# A minibinder against a Helarchaeota GIY-YIG nuclease

One glutamate on a strand of the target drew salt bridges from three arginines of the starting binder. The target was a GIY-YIG nuclease family protein from a Candidatus Helarchaeota archaeon, and the binder was a 65-residue minibinder that met it mainly through helix 3. Nothing was measured; all structures and outcomes came from computational prediction.

Target sequence: MTQGVYALIIENGNEKHLQIGKLGNFLFIKGLYVYIGSALGRTSTSLEHRLKRHLSSVKKKLFWHIDFFLNSNEVEVFALIFSQTSERKECELAYAVSQIETAQILVRRFGASDCACLSHLYYFSIQENELIDLIKSAFSKLNLKPILQNQKVS

Starting binder: QNRLELFALLFGGKNPELRRFLLQILRENPGAGDQDDIQFFFAALIAKRRFERQERREERRRRQQ

Each step mutated the parent, meaning the best binder so far.

## The polar end of helix 3

Step 1 was Arg50→Glu + Arg56→Ser. Arg50 had rested against target Gln151, and Arg56 had hydrogen-bonded to the backbone of target Ser57. When these mutations went in, predicted affinity fell sharply. The binder could not be placed reliably, perhaps because it had lost that bond and gained a negative charge near target Glu76.

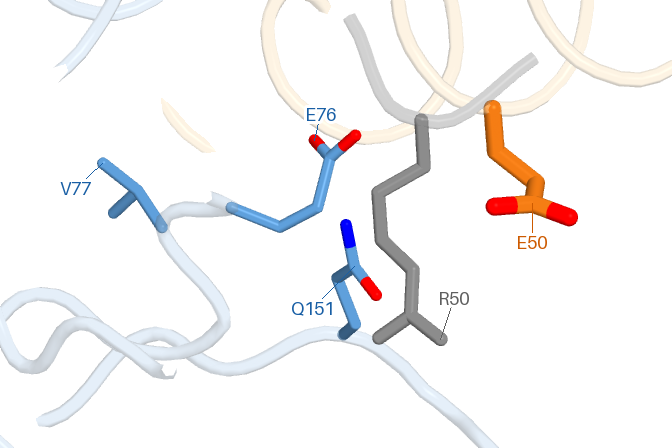
Arg50→Glu, old side chain gray and new orange, with target Glu76, Val77 and Gln151 in blue. Here and below, any dashes link polar atoms that lie close in one sampled model; the discussion ignores those that don't recur across predictions.

## The middle of helix 3

Step 2, Gln39→Pro + Arg50→Trp, replaced residues touching target Ile147 and Gln151, respectively. The modeled complex suggested tighter binding, and this became the parent. In a shifted pose, Pro39 met target Phe82 and Gln149, while Trp50 reached target Val153. Proline is often tolerated near the start of a helix, and either new nonpolar contact may have helped.

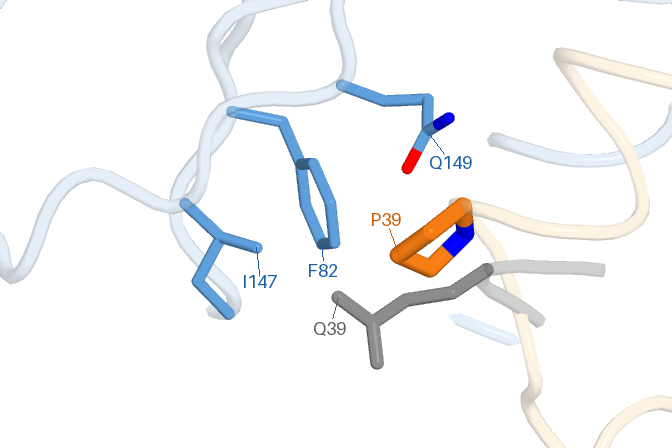
Gln39→Pro with target Phe82, Ile147 and Gln149.

Step 3 was Ile25→Ser + Phe42→Leu. Ile25 had grazed target Gln151, whereas Phe42 lay across a hydrophobic patch of target Leu55 and Val77 through Leu80. Once both were replaced, the predicted interaction was badly undermined. No dependable pose emerged; leucine may have been too small to cover the patch.

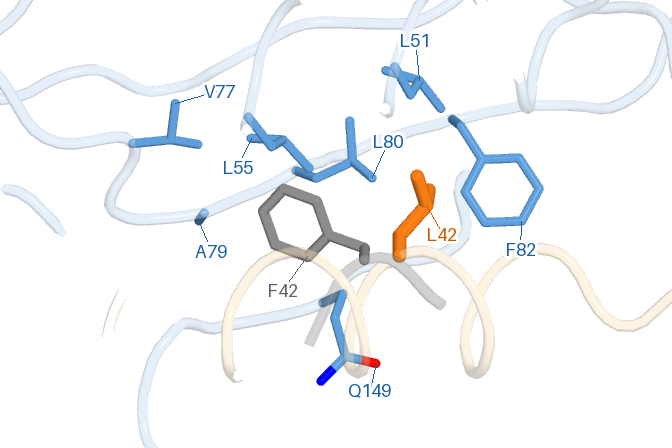
Phe42→Leu with target Leu55, Val77, Ala79 and Leu80.

Step 4 combined Leu6→Arg + Asn29→Ala + Ala43→Val. Only Ala43 had a steady partner, target Gln151. Introducing the three was predicted to lower binding greatly. The binder's placement became uncertain, leaving no contacts to explain the loss.

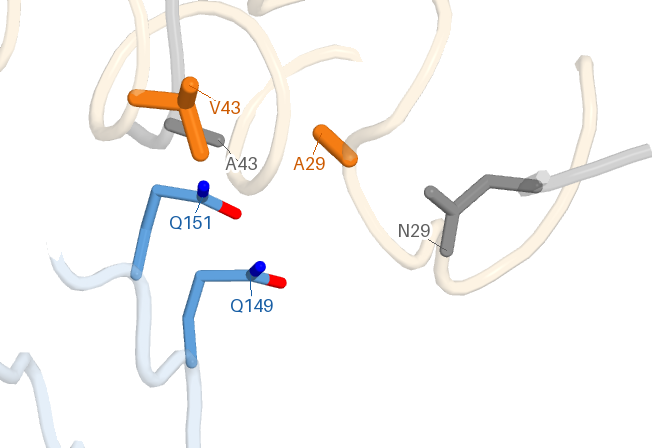
Ala43→Val and Asn29→Ala with target Gln149 and Gln151.

Step 5 was Pro30→Leu + Ala43→Val + Trp50→Arg. Pro30, in a loop, had no regular contact; Ala43 touched target Gln151, and Trp50 target Val153. With these in the binder, predicted affinity rose, and all were kept. Val43 settled against target Gln149, which Leu30 brushed, and Arg50 hydrogen-bonded to the backbone of target Val77. Binder Asn29 also bonded to the backbone of target Lys152, so added hydrogen bonds plausibly contributed.

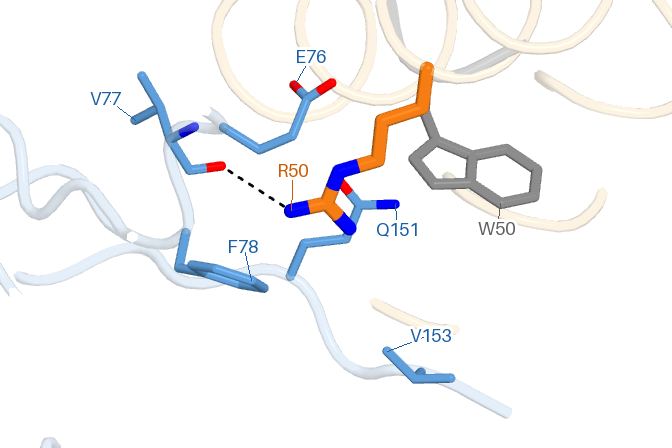
Trp50→Arg with target Glu76, Val77 and Val153.

Step 6 was Phe42→Met + Arg49→Gln + Arg53→Tyr. Phe42 had covered the hydrophobic patch, and both arginines had paired with target Glu76 while bonding to nearby target backbone, including Val75. The model suggested much looser binding than the parent's. It found no convincing pose, probably because an aromatic anchor and two salt bridges were removed together.

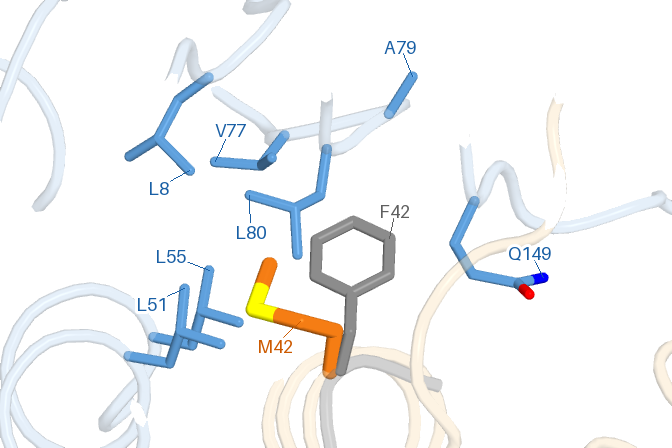
Phe42→Met, laid onto the parent's pose, with target Leu55, Val77 and Leu80.

Step 7, Phe41→Leu + Phe42→Tyr, changed neighboring rings that lay on target Glu48 and the hydrophobic patch, respectively. Once it was made, the computed interaction was severely weakened. The pose was unresolved. Burying a tyrosine hydroxyl could have been costly, as could losing the ring at position 41.

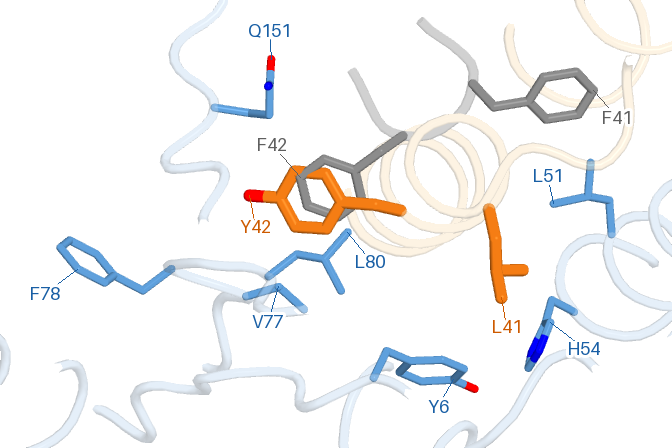
Phe42→Tyr and Phe41→Leu with target Leu51, Val77 and Leu80.

Step 8 was Asn2→Thr + Asp36→His + Ile46→Val. Asn2 had no lasting contact, loop residue Asp36 skimmed target Ile147, and Ile46 touched target Leu55, Val77 and Gln151. Introducing them raised predicted binding, giving a new parent. His36 lay against target Phe82 and Ile147, Val46 gave up only target Val77, and Thr2 stayed free. Binder Asn29 gained a backbone hydrogen bond to target Gln149. Histidine likely suited the nonpolar surface better than aspartate, though its effect was not isolated.

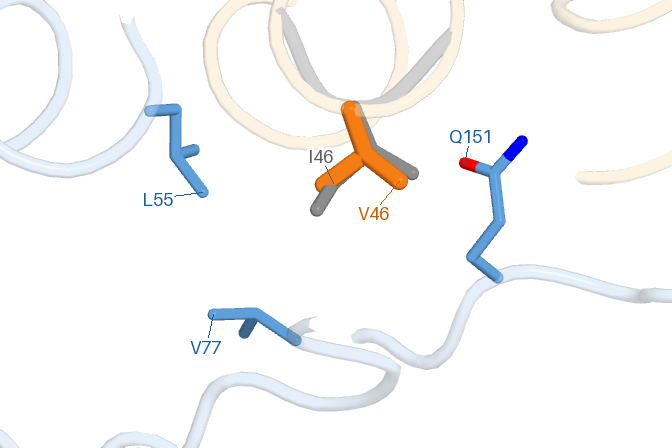
Ile46→Val with target Leu55, Val77 and Gln151.

## Hydrogen bonds around the hydrophobic patch

Step 9 was Pro39→Ser + Arg49→Tyr + Arg56→Phe. Pro39 had touched target Phe82 and Gln149, Arg49 had held target Glu76 and the backbone of Leu70 and Val75, and Arg56 had bonded to target Ser57. When these were swapped, predicted affinity dropped steeply. The pose moved, with Tyr49 on target Leu55 and Val77, Ser39 scarcely engaged and Phe56 free. The rings apparently could not replace the arginines' polar network.

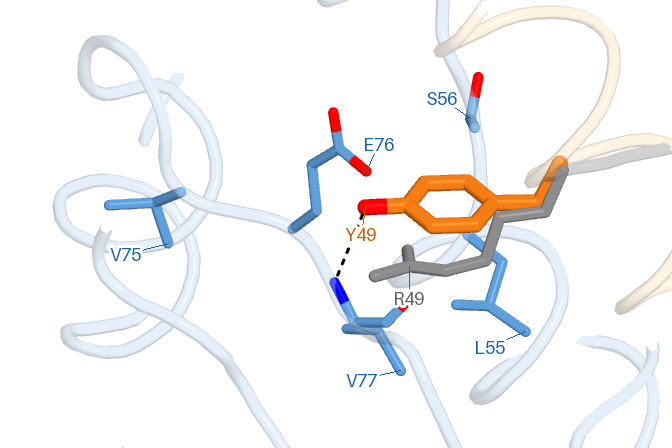
Arg49→Tyr, the parent laid onto the new pose, with target Leu55, Glu76 and Val77.

Step 10 was Asn29→Tyr + Phe42→Tyr + Arg49→Tyr. Asn29 had bonded to target Gln149 and Lys152, Phe42 occupied the patch, and Arg49 paired with target Glu76. The modeled complex pointed to far weaker binding. The binder shifted: Tyr29 disengaged, Tyr42 moved to target Leu47, Leu51 and Phe82, and Tyr49 could form no salt bridge. Any of these might have been responsible.

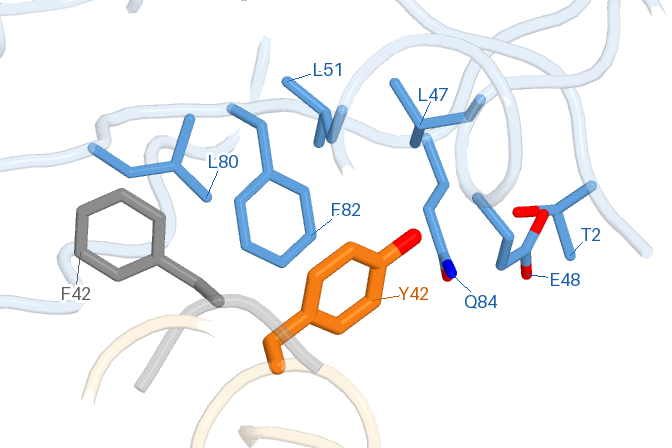
Phe42→Tyr with target Leu47, Leu51 and Phe82.

Step 11 was Gln24→Glu + Phe41→Tyr + Glu52→Asp. Gln24 had no stable partner, Phe41 touched target Glu48, and Glu52 hydrogen-bonded to target Ser57. Once these mutations were made, the predicted interaction was weakened. Tyr41 and Asp52 kept those contacts, but binder Asn29 lost both hydrogen bonds and His36 left target Phe82, suggesting an indirect cost.

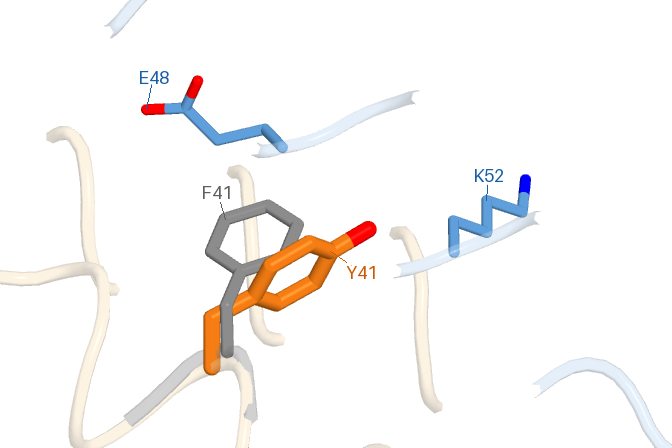
Phe41→Tyr with target Glu48 and Lys52.

Step 12, Asn29→Ala + Pro39→Ala + Arg56→Ala, changed residues whose partners included target Lys152, Phe82 and Ser57, respectively. Introducing the alanines lowered predicted binding. Ala29 and Ala56 made no steady contact, and Ala39 kept only target Gln149. The missing hydrogen bonds at both ends of the interface probably mattered.

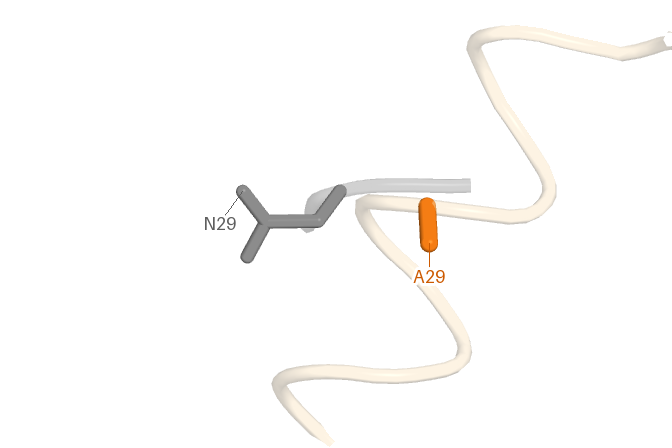
Asn29→Ala, with the parent laid onto the new pose.

Step 13 was Val46→Phe + Arg50→Trp + Glu52→Thr. Val46 had touched target Leu55 and Gln151, while Arg50 and Glu52 bonded to target Val77 and Ser57. With these substitutions, computed affinity fell far below the parent's. Both rings reached target Val153, but those two hydrogen bonds vanished, as did one from binder Arg56. Added bulk seemed a poor exchange for polar contacts.

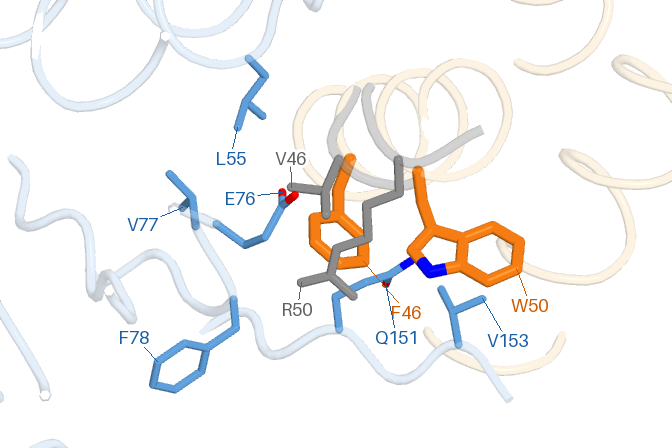
Val46→Phe and Arg50→Trp with target Val77, Phe78, Gln151 and Val153.

## Helix 2 and the adjoining loop

Step 14 was Ile25→Ala + Asp34→Val + Gln35→Thr. Ile25 had just brushed target Gln151, and the two loop residues had no consistent partners. The modeled complex suggested tighter binding, and the mutations were carried forward. Contacts were essentially unchanged and did not explain the gain.

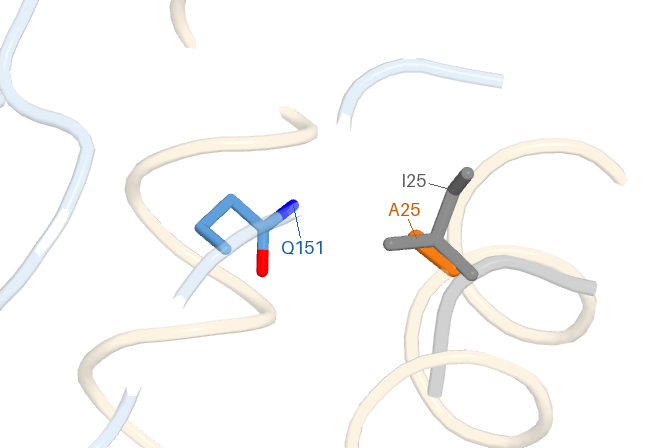
Ile25→Ala with target Gln151.

## The helix 3 face and its scaffold

Step 15 was Ile38→His + Phe42→Ile + Glu52→Asn. Ile38 had nestled among target Thr2, Leu47, Glu48 and Phe82, Phe42 covered the patch, and Glu52 bonded to target Ser57. Once all three changed, the predicted interaction was greatly undermined. No trustworthy pose remained, possibly because two adjacent hydrophobic contacts were disturbed at once.

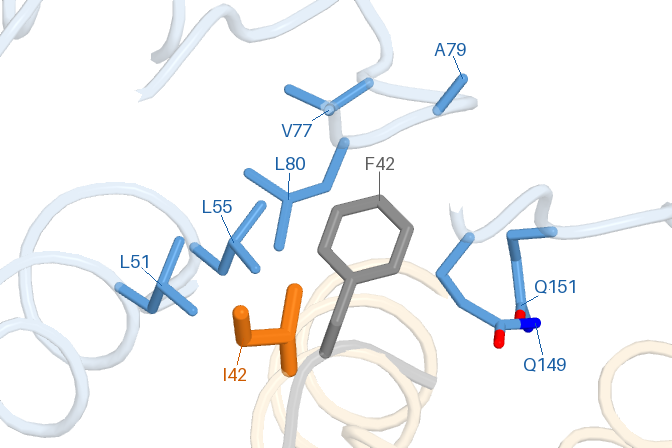
Phe42→Ile, laid onto the parent's pose, with target Leu55, Val77 and Leu80.

Step 16 was Arg3→Leu + Phe41→Leu + Glu58→Arg. Only Phe41 had steadily touched the target, at Glu48. Introducing this set was predicted to cut binding sharply. Leu41 met target Glu48 and Lys52, while binder Phe42 lost target Phe78. The ring at 41 may have supported its neighbor, but such modest changes hardly explained the drop.

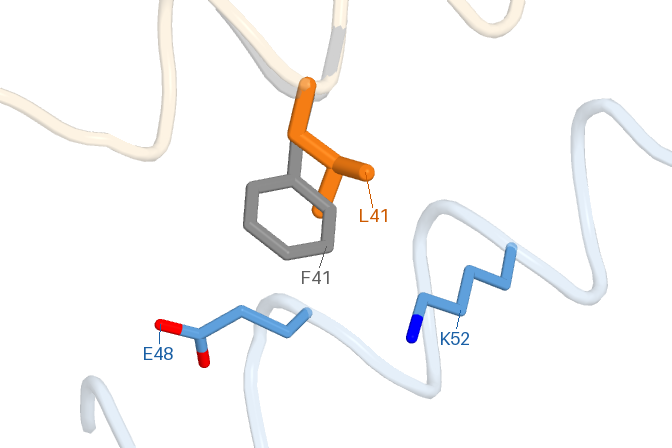
Phe41→Leu with target Glu48 and Lys52.

Step 17, Leu10→Glu + Lys14→Arg + Gln64→Asn, altered helix 1, the following loop and the tip of helix 3, at positions without steady target contact. When these went in, predicted affinity fell. The new residues also stayed off the target, so contacts offered no explanation; a charge at position 10 might have unsettled the fold.

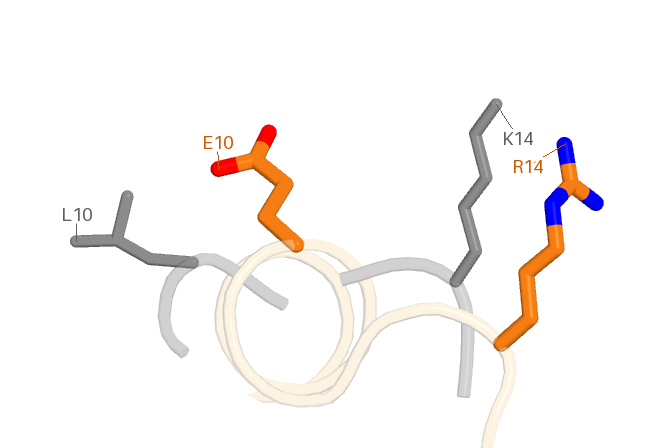
Leu10→Glu and Lys14→Arg, with no target residue close enough to draw.

Step 18 was Leu45→Trp + Val46→Thr + Arg49→Met. All three had touched target Leu55; Leu45 also reached target Leu51 and Lys52, and Arg49 paired with target Glu76. The model indicated much looser binding. Thr46 gained a hydrogen bond to target Gln151, but Trp45 lost target Leu51 and Met49 merely touched target Ser57. Binder Arg53 and Arg56 also lost bonds to the target backbone, suggesting that Arg49 had helped organize this region.

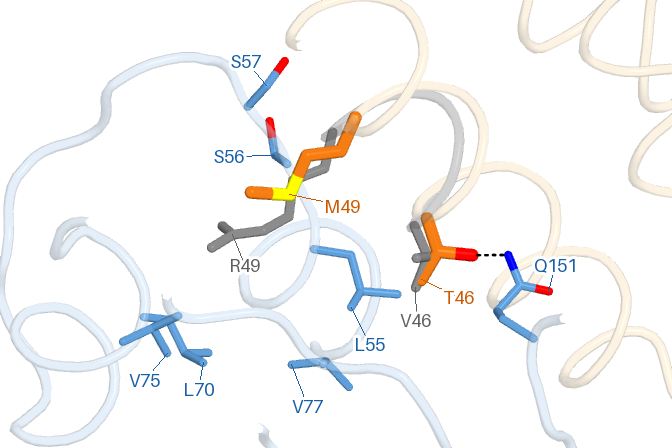
Arg49→Met and Val46→Thr with target Leu55, Ser57, Val75 and Gln151.

## The whole interface

The best design came from step 14, building on steps 2, 5 and 8, and was predicted to bind far better than the start. It carried Asn2→Thr + Ile25→Ala + Pro30→Leu + Asp34→Val + Gln35→Thr + Asp36→His + Gln39→Pro + Ala43→Val + Ile46→Val, and its interface was modeled with confidence.

Final binder: QTRLELFALLFGGKNPELRRFLLQALRENLGAGVTHDIPFFFVALVAKRRFERQERREERRRRQQ

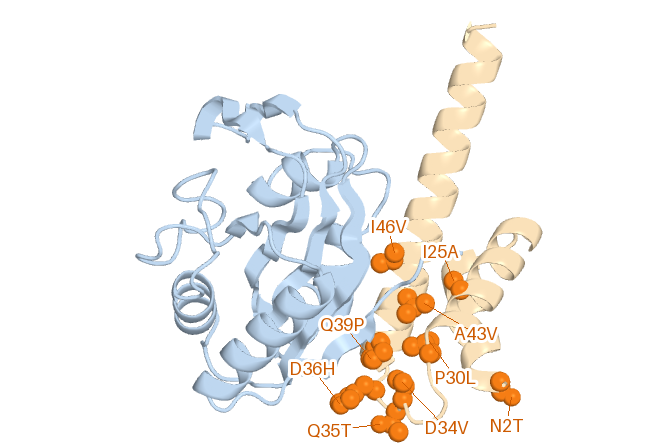
The final complex, target pale blue and binder pale orange, with side chains that differ from the start as orange spheres.

The predictions favored a nonpolar center: binder Phe42 on target Leu55 and Val77 through Leu80, flanked by Phe41 and the aliphatic Ile38, Val43, Leu45 and Val46, with the compact rings of His36 and Pro39 against target Phe82. Around it they favored polar anchors: binder Arg49 and Arg53 on target Glu76 and nearby backbone, Arg50 on the backbone of target Val77, Glu52 and Arg56 on target Ser57, and Asn29 on target Gln149 and Lys152.

They disfavored every variant that replaced binder Phe41, Phe42, Arg49, Glu52, Arg56 or Asn29, with consistently large predicted losses for Phe42 and Arg49. Because mutations always came in groups, individual roles remained inferences. The clearest things to avoid were an aliphatic or hydroxyl-bearing side chain at binder position 42 and an uncharged one at 49.